# Tuning an antibody Fv against a Pseudorhodobacter DUF3572 protein

The target was a DUF3572 domain-containing protein from Pseudorhodobacter sp., possibly just one domain of it. Every structure and every effect on binding described here came from computer prediction, and none was measured.

Target sequence: MAGEKTDKARKSAETLGAQAFSWVADDADRLNAFMAMTGASPADVVKNINSAAFLGTVLDYVLTEDALVMAFCDSCNLPYAAVLQARGALPGGETWNWT

Starting Fv: VH: QVQLQQSGAELARPGASVKLSCKASGYKSTFNIAQWLKQRPGQGLEWIGAILIFDGETKFTQKFKDKATLTADKSSTTAYMQLSSLASEDSAVYYCARIHITDPDTFYWGQGTTLTVSS VL: QAVVTQESALTTSPGETVTLTCRSSTGAVTTSNLANWVQEKPDHLFTGLIGGTSNRQPGVPARFSGSLIGDKAALIITGAQTEDEAIYFCALDYNNQFVFGGGTKLTVL

This is the structural model for those sequences.
């Protein structure tokens, strides 16, 4: 029961993370800011794009500004809380879990 | 750079209420948590509770859940703590400390607000 | 109810290594307790040092480190300096609520 809920939450968060990365990458300014924040090179991005930990770092970037959260979520018809929830289900997001 | 400004010293009578504030500057995000702490003279720190500015969700130490009310003004990134039914044991310095949820190991501390409850 | 215990006072000398400890009444301290270390200097000046057991905050001198040692959390000051004279609090997380220790007064002579 708990394992199945965790697997669903994790898979849902990975899907949202991938959507967020597509949105970040669709704009050069967002992509450059993301890479500057994380220190990721273009090669790192290609190598790690399906990694749950990488997708967590994408959501960290989105969460740095309310404007980014709103623009991303509006583009996908998602509630703004969805980004915080997805971050909590990915590696590195367990601290101060508010969900 | 994040900086916190807490409201000024308060003098109150027993039984009254007071509302303390903690304004943050330097955040572009409401995904930050304001935490409140109490320090009485010669005592250690007590953690009171926390509020997520984004949605106003709160958590409290059991001791304070009926004493403190936490609220936030999202547009100004200001956190508030109201203390009710004041008594002499509520005289203390109250601190706010802030973290961003994506960097929970970095705390920004306010300067503290002194509350004196006297009859 | 959890009680967090620290040494009440420690004395060290400039250049010495000193270790402050943080014990939980509920058992061994683990990384899930997210040990935090905070420095208090005169006039209620609080500065966060360590979060998440071992993560040094930006701007905190490298001589400060955090770890688990045995069943306790520890703050290690390698090469203590006179300005390190302060009160040091640890806090442990129990179900999203921090409990603070009583603080250790460090004297550097």
């Amino acid at each position: 029961m708990a394992g199945e809920k965790t697997d669903k939450a994790r898979k849902s968060a990975e899907t949202l993370g991938a959507q967020a990365f597509s949105w970040v990458a669709d704009d050069a300014d967002r992509l450059n800011a993301f890479m500057a924040m994380t220190g990721a090179s273009p090669a790192d991005v290609v190598k790690n794009i399906n990694s749950a930990a990488f997708l967590g770092t994408v959501l960290d970037y989105v969460l740095t500004e309310d404007a980014l959260v709103m623009a991303f979520c509006d583009s996908c018809n998602l509630p703004y809380a969805a980004v915080l929830q997805a971050r909590g289900a990915l590696p590195g997001g367990e601290t101060w879990n508010w969900t | 750079q994040v900086q916190l400004q807490q409201s000024g010293a308060e003098l109150a009578r027993p039984g009254a209420s007071v509302k303390l504030s903690c304004k943050a500057s330097g955040y572009k995000s409401t995904f930050n948590i304001a935490q409140w702490l109490k320090q009485r003279p010669g005592q250690g720190l007590e953690w009171i509770g926390a509020i997520l500015i984004f949605d106003g969700e709160t958590k409290f130490t059991q001791k304070f859940k009926d004493k403190a009310t936490l609220t936030a003004d999202k547009s100004s990134t200001t956190a508030y703590m109201q203390l009710s039914s004041l008594a002499s044991e509520d005289s203390a310095v109250y601190y706010c400390a802030r973290i961003h949820i994506t960097d929970p190991d970095t705390f920004y501390w306010g300067q503290g607000t002194t509350l004196t409850v006297s009859s | 109810q959890a009680v967090v215990t620290q040494e009440s006072a420690l004395t060290t000398s400039p250049g010495e290594t000193v270790t402050l400890t943080c014990r939980s009444s509920t058992g061994a301290v683990t990384t899930s307790n997210l040990a935090n270390w905070v420095q208090e200097k005169p006039d209620h000046l609080f500065t966060g040092l360590i979060g998440g057991t071992s993560n040094r905050q930006p701007g905190v001198p490298a001589r400060f480190s955090g770890s688990l040692i045995g069943d306790k959390a520890a703050l290690i000051i390698t090469g203590a300096q006179t300005e390190d004279e302060a009160i040091y609090f640890c806090a442990l997380d129990y179900n999203n609520q921090f409990v603070f220790g009583g603080g250790t007064k460090l004297t550097v002579l």

Residues are numbered sequentially along each chain, without an antibody numbering scheme. Those labelled heavy or light belong to the Fv.

The starting design sat on two neighbouring parts of the target. On a largely helical patch, heavy K28, S29 and T30 of CDR-H1 hydrogen bonded to target D66 and the backbone of L63, while heavy F31 lay against target L63, V69 and L84. From CDR-H3, heavy H100 also bonded to the L63 backbone, and heavy I101 and T102 leaned on that leucine. On the target's C-terminal tail, W98 was surrounded by heavy I33, A50, E57 and K59.

Each candidate was built on the best design so far, the current lead, and compared with it.

## Heavy I99P

Predicted affinity decreased sharply with heavy I99P. The isoleucine, in CDR-H3, had made no stable contact with the target, yet with proline the Fv could not be placed reliably. Proline restricts the backbone and removes an amide hydrogen, so it may have distorted the loop carrying the neighbouring contact residues.

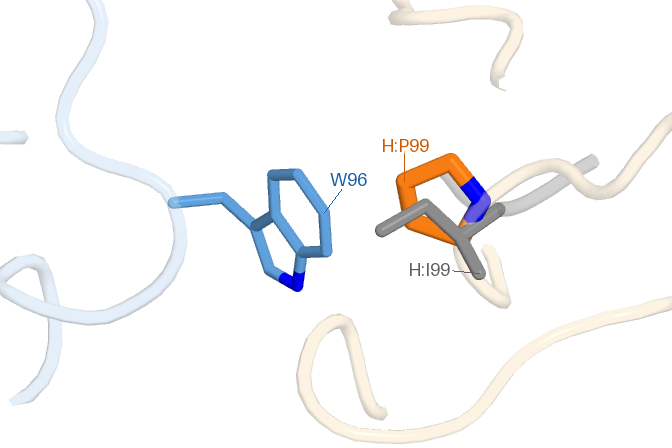
Heavy I99P laid onto the earlier pose near target W96, with the old side chain gray, the new one orange and the target's residues blue. These views use one predicted model apiece and draw its polar contacts as dashes; some don't hold up in repeat predictions, and the text doesn't count them.

## Heavy I101W and light F98I

This pair scored far below the lead. Heavy I101 had rested on target L63, light F98 in CDR-L3 had no lasting target contact, and the candidate gave no dependable binding geometry. Tryptophan may have been too bulky beside L63, but the light swap could also have been responsible.

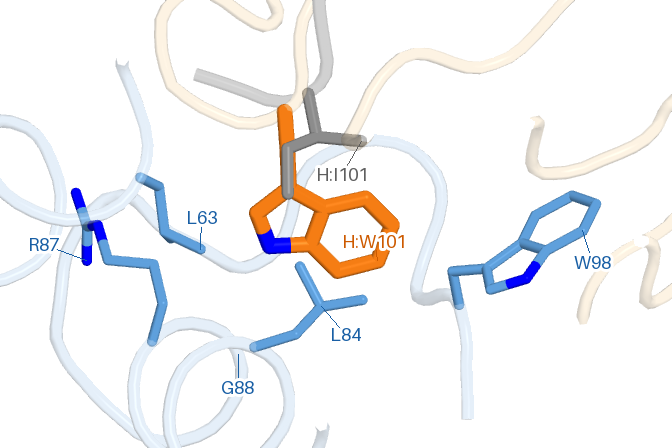
Heavy I101W with target L63, L84, R87, G88 and W98.

## Heavy F31Y, L52F, I99Y and D105Y

These four swaps were together predicted to impair binding. Heavy Y31 kept the phenylalanine's contacts, and heavy F52 pressed on target L84, W96 and W98, where leucine had only grazed L84 and W98. Heavy Y99 reached the tail, hydrogen bonding to the backbone of target N97 and T99, while heavy position 105 stayed out of contact.

Light D93 also gained a hydrogen bond to target T99, and heavy F54 lost target A81. The interface looked richer, so the contacts did not explain the decline.

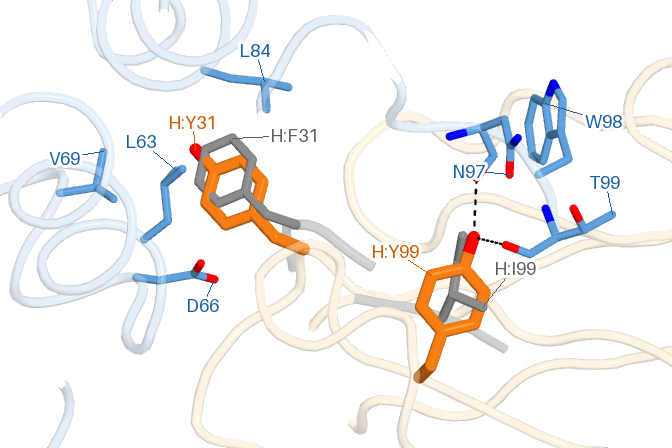
Heavy F31Y and I99Y with target L63, V69, L84, N97, W98 and T99.

## Heavy I33M

Heavy I33M came out behind in the prediction. Methionine touched target W96 and W98 just as isoleucine had, and light L34 picked up target T95. With those partners retained, one possible explanation is that a rigid, branched side chain supported the tryptophans better than a flexible one.

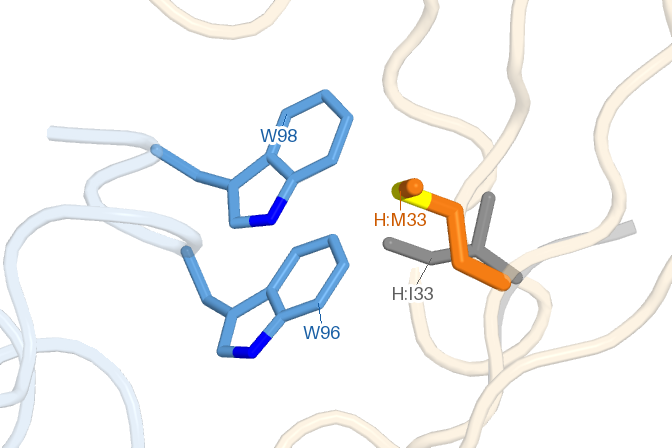
Heavy I33M beside target W96 and W98.

## Heavy I99Y and T102G

Predicted binding was greatly reduced by these two CDR-H3 swaps, and the complex became too uncertain to interpret. Glycine removed the side chain that had met target D60 and L63, and may have loosened the loop. Heavy I99Y had now appeared in two losing candidates, though never alone, so its share was unclear.

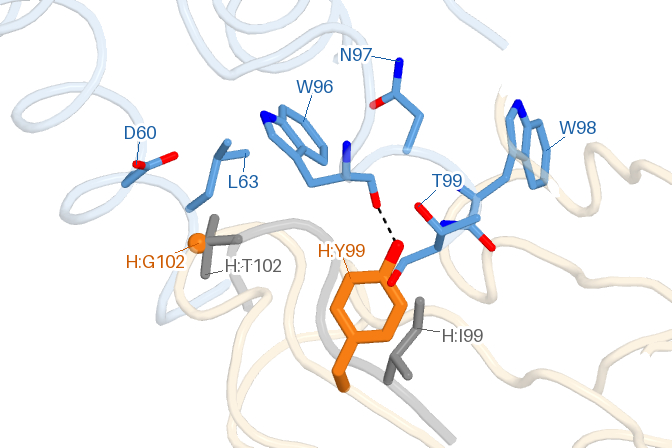
Heavy I99Y and T102G with target D60, L63 and W96 through T99.

## Heavy A50G and light N96Y

The candidate carrying heavy A50G and light N96Y scored below the lead. Without its methyl group, heavy position 50 only skimmed target W98. Light Y96, meanwhile, settled against target W96 and N97, which asparagine had hardly reached. Lost support for W98 may have outweighed that gain, although the swaps were not tested separately.

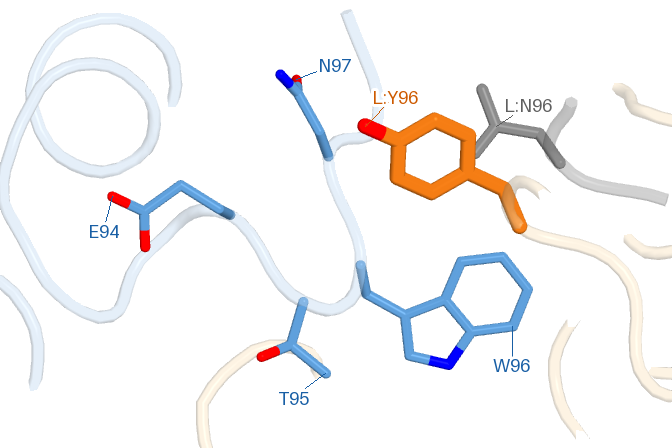
Light N96Y near target E94, T95, W96 and N97.

## Heavy S29L

Heavy S29L alone caused a large decrease in predicted affinity and left no trustworthy docking arrangement. The serine had hydrogen bonded to the backbone of target L63. Leucine has no hydroxyl and needs more room, which suggests this spot depended on a small polar side chain.

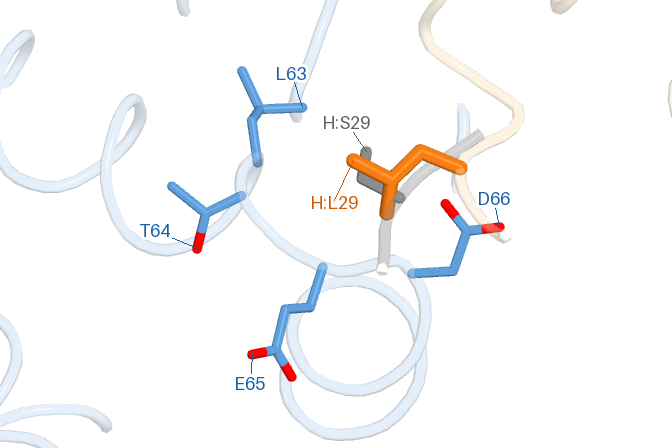
Heavy S29L beside target L63, T64, E65 and D66.

## Heavy I51L and P104D

Predicted binding was essentially unchanged by this pair. Either residue at heavy position 51 only brushed target W98. Aspartate gave up the proline's contact with target T95, while heavy Q35 gained one with target T99. The T95 contact therefore seemed dispensable or offset, and the starting design remained the lead.

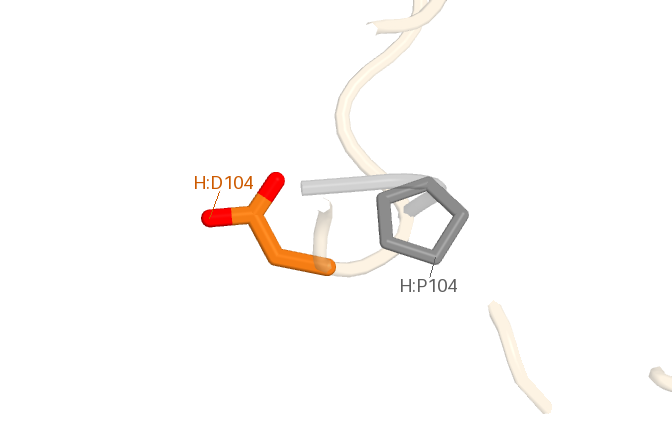
Heavy P104D, with the old binder laid onto the new pose and no target residue close enough to draw.

## Heavy T102R

Heavy T102R scored about level with the lead and was not kept. Arginine formed a salt bridge with target D60 and a hydrogen bond to the backbone of target G92. However, it lost threonine's contact with target L63 and brought its positive charge close to target R87. The gains and costs plausibly cancelled.

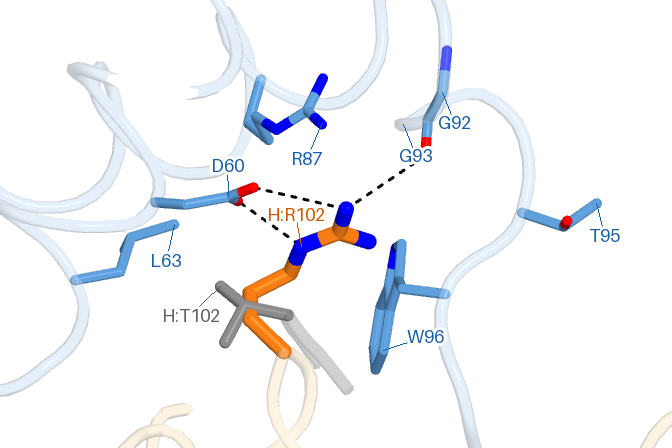
Heavy T102R among target D60, L63, R87 and G92.

## Heavy Q35V and K59T

These two swaps came out far behind in the prediction, with no convincing placement on the target. Heavy K59 had lain against target W98, and threonine is probably too short to replace lysine's long hydrocarbon stretch. Heavy Q35 had no consistent target contact, but it sits near the junction of the two variable domains, so an indirect effect was also possible.

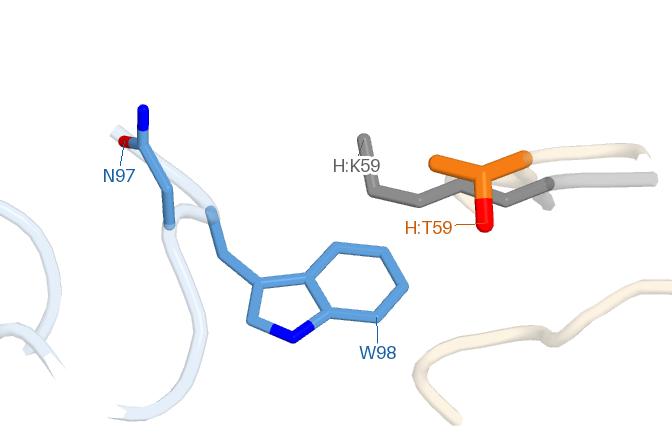
Heavy K59T next to target N97 and W98.

## Heavy F31Y and light N36V

Predicted affinity increased with heavy F31Y and light N36V, and this candidate became the current lead. Tyrosine occupied the same hydrophobic patch of target L63, V69 and L84, while light position 36 touched the target neither before nor after.

The contacts offered no clear reason for the gain. Valine might have adjusted packing inside the Fv, but neither swap was isolated, and heavy F31Y had also been part of an earlier losing combination.

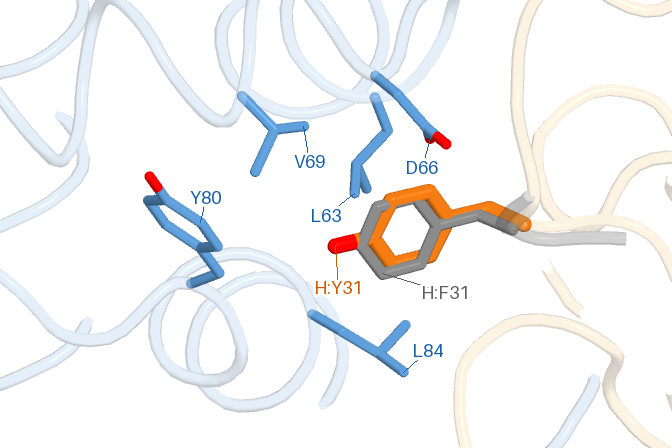
Heavy F31Y with target L63, D66, V69, Y80 and L84.

## Heavy F54Y, I101L, T102I and P104G

This set was predicted to impair binding severely. In the current lead, heavy F54 contacted target A81, heavy I101 grazed L63 and L84, heavy T102 met D60 and L63, and heavy P104 met T95. After the swaps, the Fv's position could not be resolved with any certainty. Three changes in CDR-H3, including flexible glycine for rigid proline, may have unsettled the loop, though no single swap could be blamed.

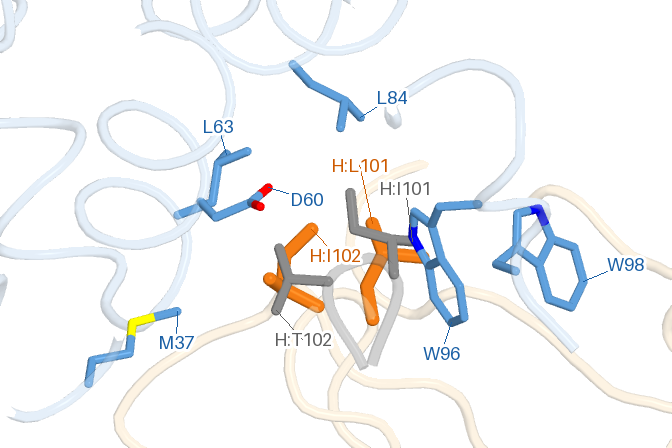
Heavy T102I and I101L with target M37, D60, L63, L84, W96 and W98.

## Heavy I99H and F107K, light N96S and F98S

Predicted binding was greatly improved, and all four swaps were carried forward. Heavy I99, which in the current lead touched target W96, became a histidine that hydrogen bonded to the N97 backbone and contacted T99. Heavy K107 bonded to the target T99 backbone, where phenylalanine had made no contact. Light S96 lay against target W98, replacing asparagine's glancing contacts with T95 through N97, and light S98 newly met T99.

Unchanged residues joined in: heavy Q35 bonded to the target T99 backbone and framework heavy W47 contacted that residue, while heavy I33 lost target W96. Replacing two phenylalanines probably opened a polar pocket between the chains for the end of the tail. Heavy Y99 had also bonded to the N97 backbone in a losing candidate, so that bond alone was unlikely to be the explanation, and the credit belongs to the set.

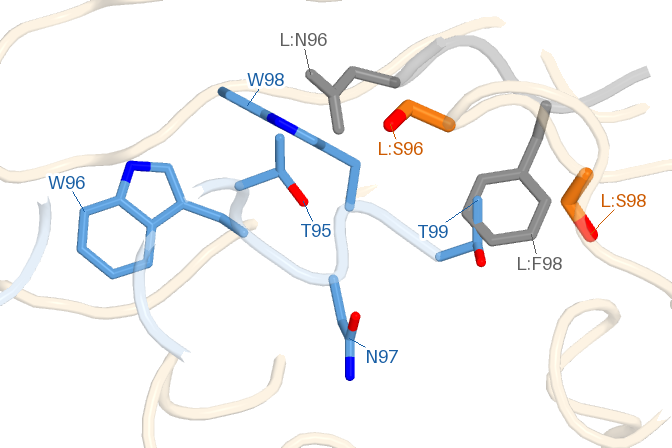
Light N96S and F98S with target T95 through T99.

## Heavy F54V

Heavy F54V scored above the current lead and replaced it. The CDR-H2 phenylalanine had by now been resting on target L84, which valine only just reached. Since less contact gave a better prediction, the ring may have been crowding this edge of the interface.

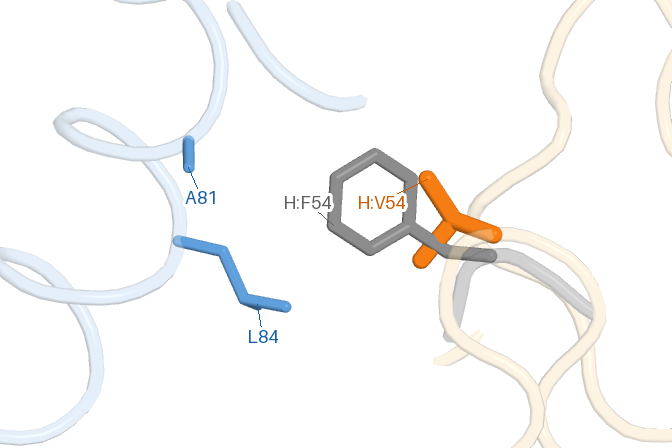
Heavy F54V near target A81 and L84.

## Heavy V54A

Trimming further with heavy V54A left predicted affinity about where it was, so valine stayed. Alanine lost even the faint contact with target L84. This fitted the idea that the earlier benefit came from removing the ring, with little contribution from valine itself.

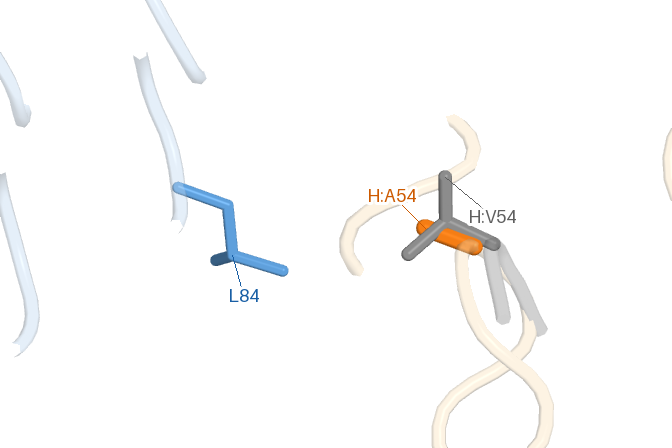
Heavy V54A near target L84.

## The final design and what this target wants

The best design carried heavy F31Y, F54V, I99H and F107K, plus light N36V, N96S and F98S. It came out far ahead of the start in the prediction, with a confidently modelled interface.

Final Fv: VH: QVQLQQSGAELARPGASVKLSCKASGYKSTYNIAQWLKQRPGQGLEWIGAILIVDGETKFTQKFKDKATLTADKSSTTAYMQLSSLASEDSAVYYCARHHITDPDTKYWGQGTTLTVSS VL: QAVVTQESALTTSPGETVTLTCRSSTGAVTTSNLAVWVQEKPDHLFTGLIGGTSNRQPGVPARFSGSLIGDKAALIITGAQTEDEAIYFCALDYNSQSVFGGGTKLTVL

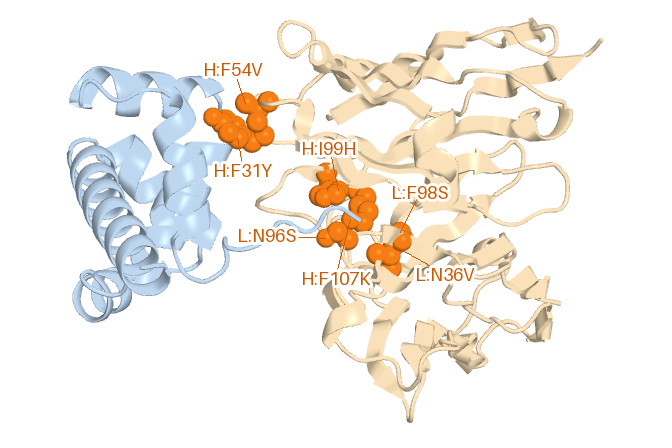
The final complex, with the target pale blue, the binder pale orange and the side chains that differ from the start as orange spheres.

On the helical patch, the predictions favored keeping the hydrogen bonds from heavy K28, S29, T30 and H100 to target D66 and the L63 backbone, with a small polar residue at heavy 29. An aromatic ring at heavy 31 covered target L63, V69 and L84 in every lead, whereas heavy 54 did better with a small side chain.

At the tail, they favored nonpolar support for target W98 from heavy I33, A50 and the long side chain of K59. The largest gain came with room and polar partners for target N97 and T99: heavy H99 and K107 and light S96 and S98, joined in the final interface by heavy Q35, heavy W47 and light D93.

The predictions argued against proline at heavy 99, leucine at heavy 29 and methionine at heavy 33. Combinations that put glycine or extra aromatic bulk into CDR-H3 also fared poorly, and a salt bridge to target D60 brought no net benefit with target R87 close by.